# Designing an antibody against a DUF503 protein

The target is a DUF503 domain-containing protein from *Calditerrivibrio nitroreducens*: MLIGSLLLKMNIPAARTLKDKRSVINSLKAKLRNKFNVSVAEVGDKDFWQSAEIAIVVVGDESALIDSQLQEVIKFVENTRDAFIVDIQQEIF

The starting antibody Fv, numbered sequentially along its heavy (H:) and light (L:) chains, is: VH: EVQLVESGGGLVQPGGSLRLSCAASGFTFNSYSVHWVRQAPGKGLEWVASITLNNGYTSYADSVKGRFTISADTSKNTAYLQMNSLRAEDTAVYYCARQPPGSVLRRFAYWGQGTLVTVSS VL: DIQMTQSPSSLSASVGDRVTITCRASQSINNYLAWYQQKPGKAPKLLIYSANNLQSGVPSRFSGSRSGTDFTLTISSLQPEDFATYYCQQAIYYTGEPVTFGQGTKVEIK

Structure prediction before any mutation:
Amino acid sequence: MLIGSLLLKMNIPAARTLKDKRSVINSLKAKLRNKFNVSVAEVGDKDFWQSAEIAIVVVGDESALIDSQLQEVIKFVENTRDAFIVDIQQEIF
Amino acid sequence: EVQLVESGGGLVQPGGSLRLSCAASGFTFNSYSVHWVRQAPGKGLEWVASITLNNGYTSYADSVKGRFTISADTSKNTAYLQMNSLRAEDTAVYYCARQPPGSVLRRFAYWGQGTLVTVSS
Amino acid sequence: DIQMTQSPSSLSASVGDRVTITCRASQSINNYLAWYQQKPGKAPKLLIYSANNLQSGVPSRFSGSRSGTDFTLTISSLQPEDFATYYCQQAIYYTGEPVTFGQGTKVEIK
């Protein structure tokens, strides 16, 4: 059993309040859950209105397959117009 | 503190071979990939090769494809560049570069000091 | 391959000047653009990543911006230690894409 994890550091430049950020991030989390078989949560910068850290986790039995799935997740997030990826951290363990 | 140290440079005749090493020290790197970047005297930076450590995928610049081979030994925290069929235009300082631990983006926060390769008859 | 066109190739400036260097990607690279500073005989030093994020330990006088495929490095008030060559780099992570650098901009004392 292998676990793939992805930590996305995000910038939300148009957010002017914490409510603005949460609207963007909650929409993104919902889209990810609908598109992919993943567990997703905001895990950092929860009090910052223009910054968020999003964790995504998958389970599998092949490292190369997990890596491919996580890359598709990243490509999906890249198409989000209201939030931008600042950094991408990945582990398979 | 974190250090990358290149070694294996030197003077070699055209058609010759060299093997470069890039050793990491200070803490165990869990870099997503390792890259070789070279700089000819008085010129800009040119990416040469990369290896993705979790799956062994390699990529090469067209100028070195078929002649250079990148590899890694993760148990030794070391990457290698085997350079065959060397040409005068391969003369450069060769740097290894790595992104921060865990980061997938090719933002190179860590560089070695470089090793000089001179290809001359 | 993604080409990075950097301008100017060199410039002369005085301490205290505002300096702007531009870099254009031949196709979309999202925000995946890094800026490096290099002094003679030294390895490059990462200044900015993901277009506008300052690397730890880099002075706040450095900033980056993006408009489409056009990227800008700005030094708000040039200091004596900022005379160096600057490179942009497309940092796209896609499998099979080569890493490419701009040709460099040498910033010289006037």

All structures and binding outcomes here are computed predictions, not laboratory measurements.

## The CDR-H3 loop

What does H:L105P do? Predicted binding is greatly reduced. H:Leu105 packs against Ile88 in a target strand (target residues carry no prefix), whereas the mutant cannot be placed reliably on the target. Proline probably shortens this hydrophobic contact and constrains the loop's backbone.

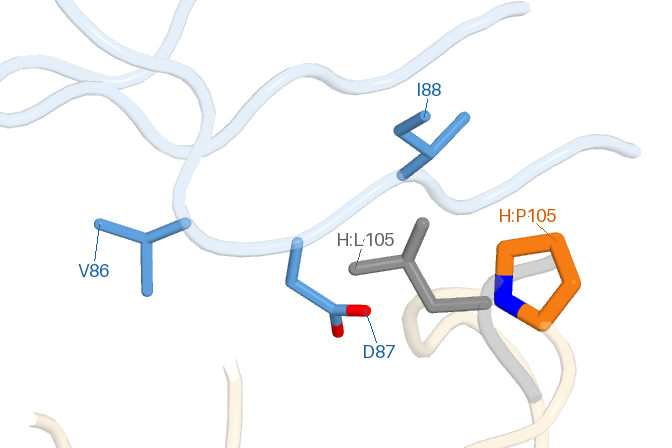
H:L105P overlaid on the earlier pose near Val86, Asp87 and Ile88, with the old side chain gray, the new one orange and target residues blue. Dashes in these pictures mark polar contacts in a single prediction; some don't hold up in repeat predictions, and the text doesn't count them.

How does H:S103K fare? It is strongly disfavored by the calculation. H:Ser103 hydrogen-bonds to Asp87, and with lysine the binding mode becomes uncertain. A positive charge might seem to suit an aspartate, but the site may have room only for a short donor.

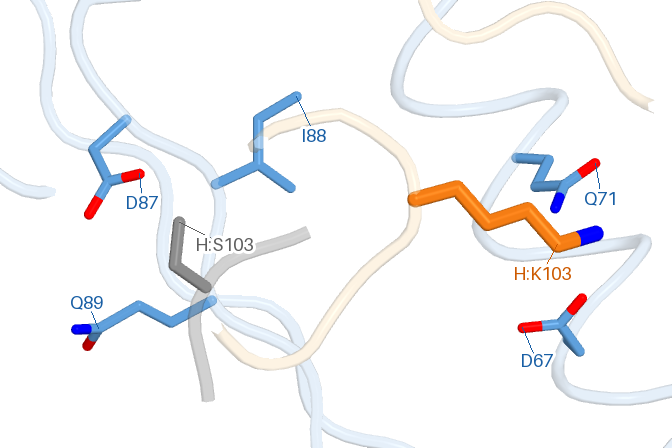
H:S103K overlaid on the earlier pose, with Asp67, Gln71, Asp87, Ile88 and Gln89.

What follows from H:V104T? It is expected to hurt. H:Val104 pairs its backbone with that of Ile88 and packs against Ile88 and Gln90; the mutant has no dependable pose. Threonine has a similar shape but trades a methyl for a hydroxyl, so this spot seems to prefer a nonpolar surface.

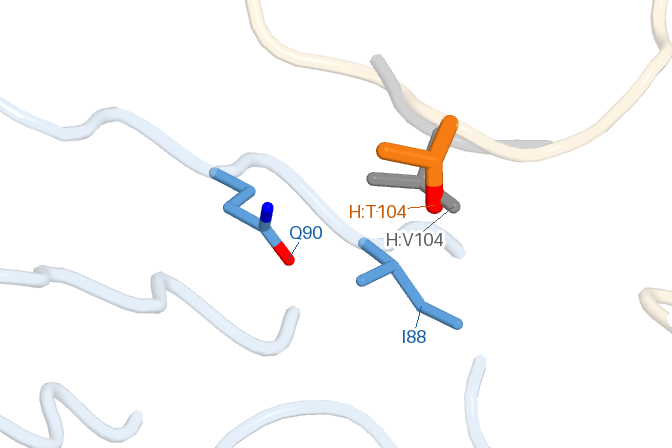
H:V104T overlaid on the earlier pose beside Ile88 and Gln90.

Does H:R107H make a difference? Predicted binding is essentially unchanged. The arginine's salt bridge to Asp87 gives way to a faint contact from the shorter, mostly neutral histidine. The bridge appears dispensable, and the starting design remains the best design so far.

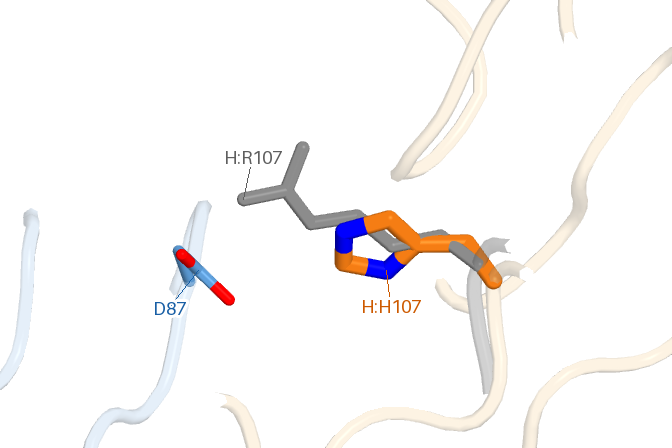
H:R107H beside Asp87.

## The surrounding loops

What is the effect of L:A91D/T95S in CDR-L3? The pair is computed to be unfavorable. L:Ala91 has no lasting target contact and L:Thr95 only grazes Gln71, yet the mutant's placement is uncertain. A new charge could disturb the loop, though these contacts do not explain the result.

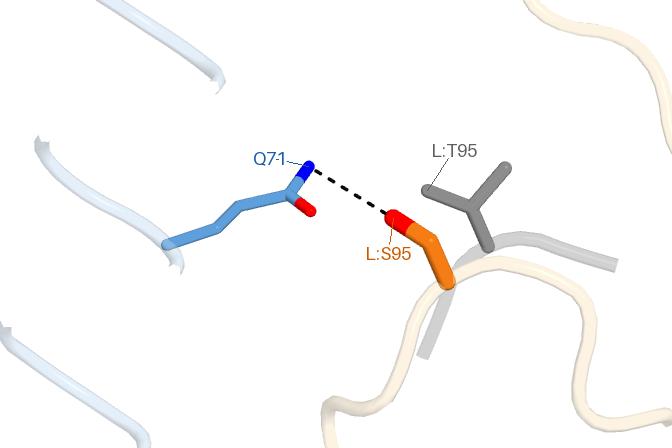
L:T95S beside Gln71.

And H:N54P with L:T95S? The calculation is indifferent, and neither is kept. In CDR-H2, H:Asn54 brushes Ser63, Asp67, Gln90 and Ile92, while proline makes no persistent contact. L:Ser95 grazes Gln71 as threonine does. Its apparent tolerance here casts suspicion on L:A91D in the previous mutant, without proving it responsible.

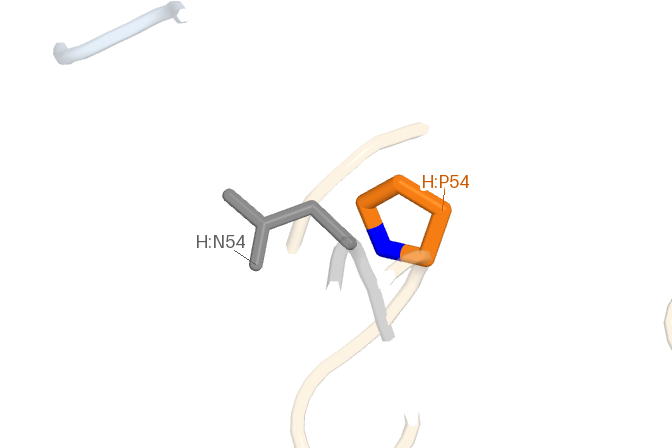
H:N54P, with the old binder overlaid on the new pose and no target residue near enough to draw.

What happens with L:N31D/Y94F? Predicted binding is sharply reduced. L:Asn31 in CDR-L1 lightly touches Phe84, and L:Tyr94 packs on and hydrogen-bonds to Glu78 in a target helix. No reliable pose emerges for the mutant. Phenylalanine lacks the bonding hydroxyl and aspartate adds negative charge near an acidic surface, so either or both could be responsible.

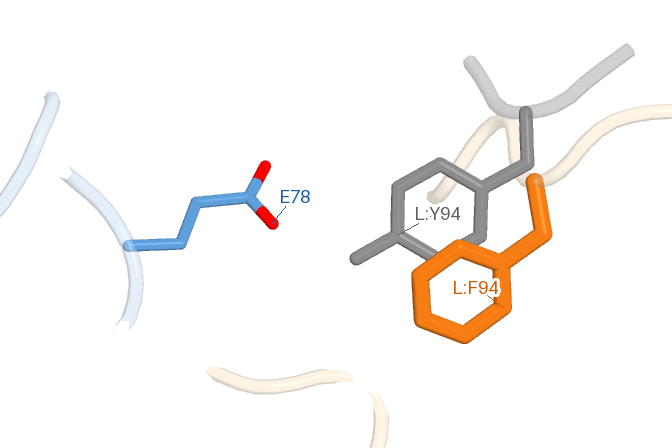
L:Y94F overlaid on the earlier pose beside Glu78.

## Back to CDR-H3

What about H:L105K? It is expected to hurt badly. As with proline, the model cannot settle on a placement. Lysine is long enough but brings a charge to where leucine packs on Ile88. Together, the two mutants suggest that this position needs a sizeable nonpolar side chain.

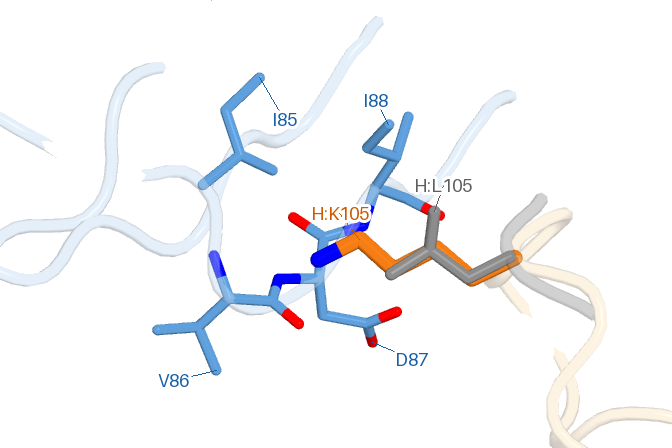
H:L105K overlaid on the earlier pose, with Ile85, Val86, Asp87 and Ile88.

How does H:V104I compare? Predicted binding is improved, making this the best design so far. Isoleucine keeps the backbone pairing and packing with Ile88, although packing on Gln90 is lost, as is that of L:Tyr94 on Glu78. The contacts alone do not explain the gain, but the contrast with threonine fits a preference for a hydrophobic, β-branched residue suited to strand pairing.

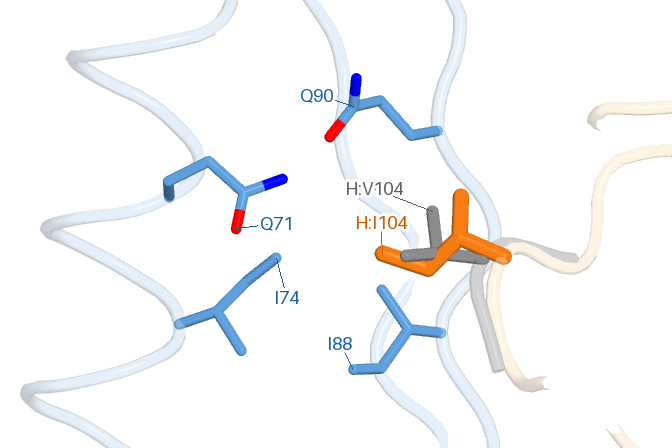
H:V104I among Gln71, Ile74, Ile88 and Gln90.

What does adding H:P101K do? It is computed to be favorable and is carried forward. Both proline and lysine only skim Gln89, so no new contact accounts for this. The loop may gain useful freedom, or the positive charge may suit the nearby acidic surface.

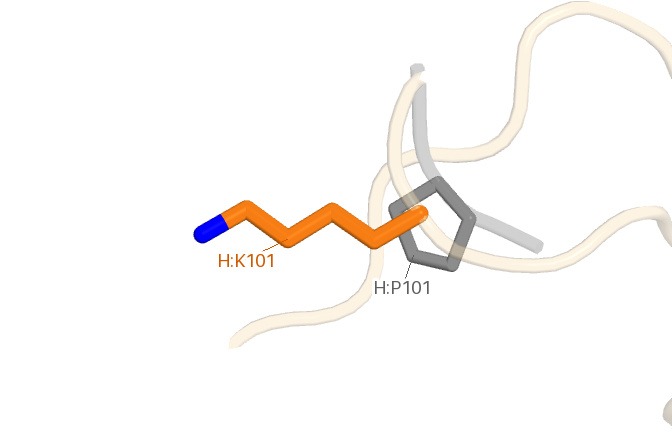
H:P101K, with no target residue close enough to show.

## The light-chain contacts and the heavy-chain periphery

What comes of H:N30S/L:N53W? The calculation favors the pair, and both join the best design so far. Position H:30 in CDR-H1 has no stable target contact before or after. In CDR-L2, L:Asn53 packs only on Val86, while the broad tryptophan ring also reaches Lys9 and Asn11, and L:Asn52 gains a hydrogen bond to Asn11. Wider coverage of the target's strands is a plausible cause, but neither substitution is tested alone.

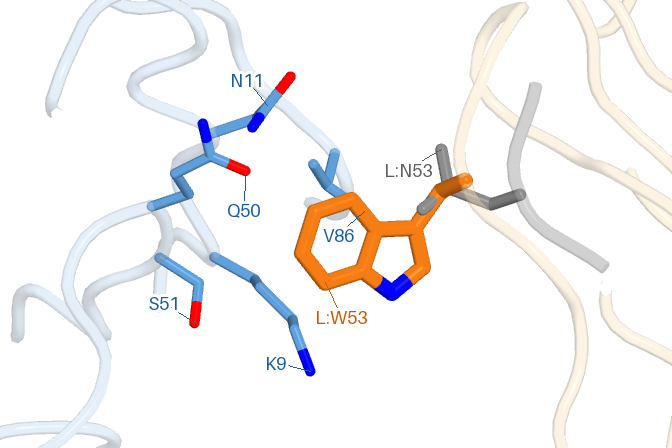
L:N53W with Lys9, Asn11, Gln50, Ser51 and Val86.

Does H:Y57S in CDR-H2 matter? Predicted binding stays about level, and the substitution is set aside. Neither tyrosine nor serine holds a contact with the target. The bond from L:Asn52 to Asn11 disappears, suggesting that it contributes little.

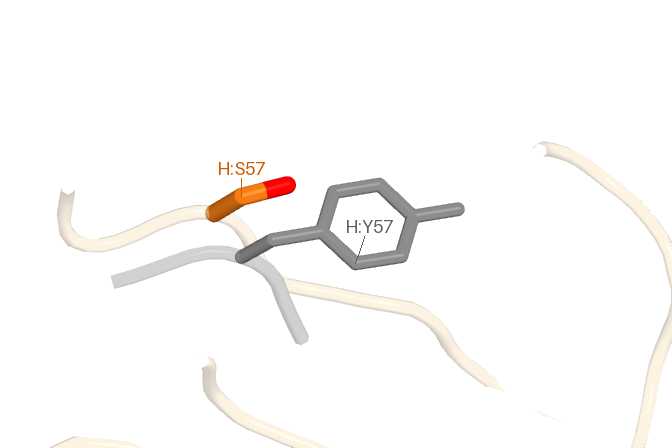
H:Y57S, with no target residue within drawing range.

How does H:K101L/L:Y32F turn out? It is disfavored by the calculation. Leucine at H:101 skims Gln89 just as lysine does. L:Phe32 preserves the tyrosine's packing on Glu78 and Ile85 but cannot hydrogen-bond to Glu78. That missing bond is a likely cost, although losing the lysine may also matter.

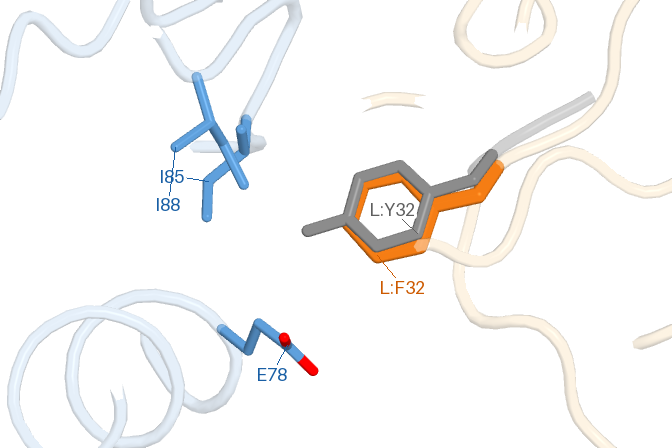
L:Y32F with Glu78, Ile85 and Ile88.

What results from L:W53N/G96D? Predicted binding is roughly unchanged, and the best design so far stands. Restoring asparagine keeps the packing on Val86 but gives up Lys9, Asn11 and the L:Asn52 hydrogen bond. Position L:96 has no regular target contact as glycine or aspartate. Either the aspartate compensates indirectly, or tryptophan matters less than its footprint suggests.

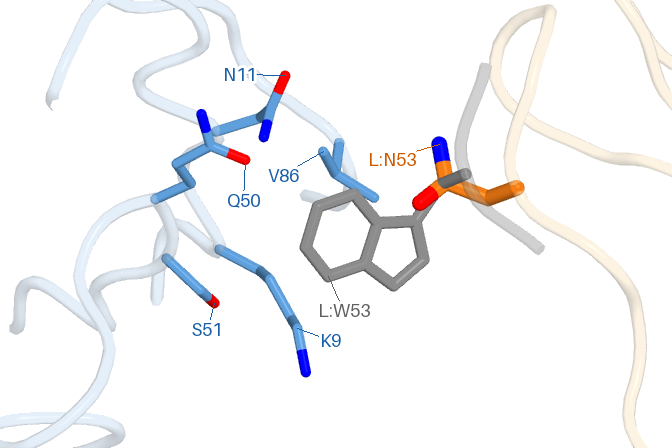
L:W53N with Lys9, Asn11, Gln50, Ser51 and Val86.

What does L:S50V do in CDR-L2? It is expected to hurt. Valine still packs on Val86 but lacks the hydroxyl with which serine bonds to that residue's backbone. Also lost are the bond from L:Asn31 to the Ile85 backbone, the packing of L:Tyr32 on Ile85, and the L:Asn52 bond to Asn11. The small polar serine seems to help seat its neighbors along the strand.

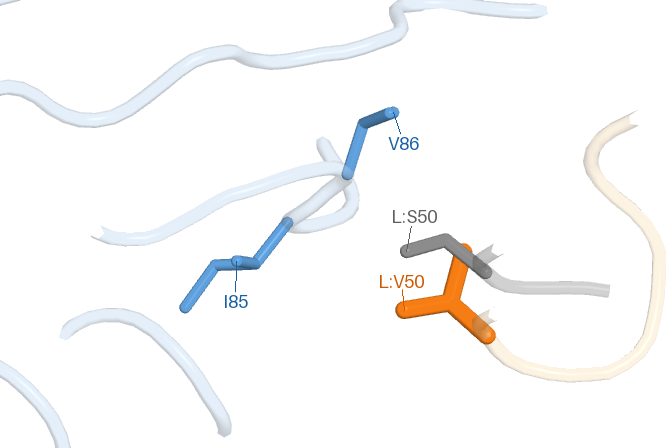
L:S50V beside Ile85 and Val86.

And H:Y57S combined with L:I92G? Predicted binding is improved, and both are kept. Neither position makes a sustained target contact before or after. Since H:Y57S alone is neutral on the same background, the gain points to L:I92G or to the combination. Glycine might let CDR-L3 settle more comfortably, but the contacts offer no explanation.

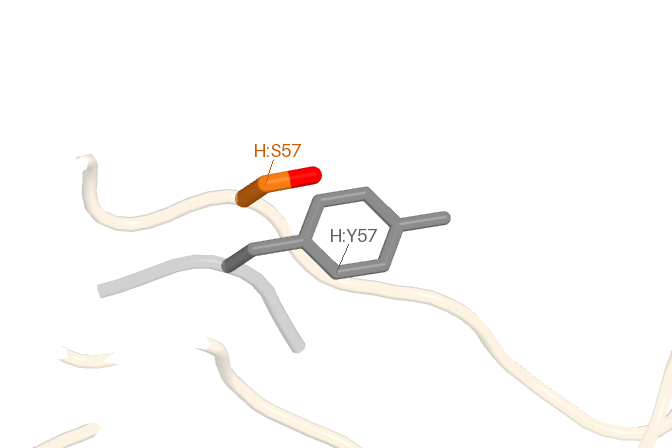
H:Y57S, with no target residue near enough to appear.

## The resulting design

The best design overall carries H:N30S/Y57S/P101K/V104I and L:N53W/I92G. Its predicted binding is greatly improved over the start, and its interface is modelled with confidence.

Its sequence is: VH: EVQLVESGGGLVQPGGSLRLSCAASGFTFSSYSVHWVRQAPGKGLEWVASITLNNGSTSYADSVKGRFTISADTSKNTAYLQMNSLRAEDTAVYYCARQPKGSILRRFAYWGQGTLVTVSS VL: DIQMTQSPSSLSASVGDRVTITCRASQSINNYLAWYQQKPGKAPKLLIYSANWLQSGVPSRFSGSRSGTDFTLTISSLQPEDFATYYCQQAGYYTGEPVTFGQGTKVEIK

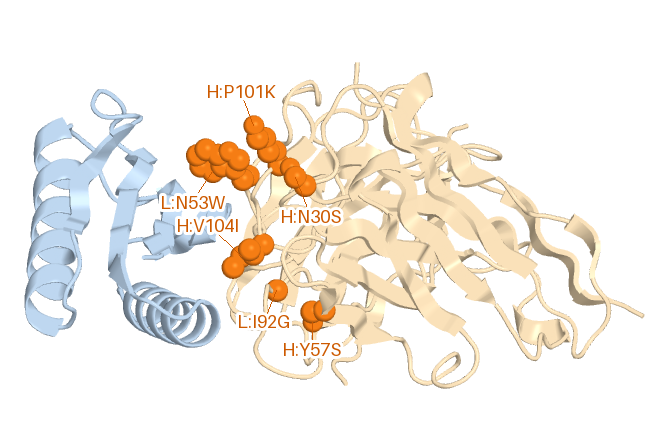
The final complex, with the target pale blue, the binder pale orange and side chains that differ from the start as orange spheres.

## What the target wants from a binder

The predictions favor a binder that follows the strand from Ile85 to Gln90. H:Gly102 and H:Ile104 pair their backbones with Gln90 and Ile88. The side chains at H:104 and H:105 do best as hydrophobic partners for Ile88, with isoleucine preferred to valine at H:104 and leucine retained at H:105. Asp87 suits the short hydroxyl of H:Ser103, while its salt bridge with H:Arg107 appears optional.

On the light chain, the favored design has a small hydrogen-bonding serine at L:50 against the Val86 backbone, with L:Asn31 bonding to the Ile85 backbone. L:Tyr32 and L:Tyr93 offer both rings and hydroxyls to Glu78, and L:Tyr93 also packs on Ile74 and Ile88. L:Trp53 extends the interface to Lys9 and Asn11, though its own benefit is uncertain. Positions with little or no contact, such as H:101 and L:92, are also worth varying.

The calculations argue against proline or lysine at H:105, threonine at H:104, lysine at H:103 and valine at L:50. Removing tyrosine hydroxyls that face Glu78 also looks risky, although that evidence comes only from double mutants.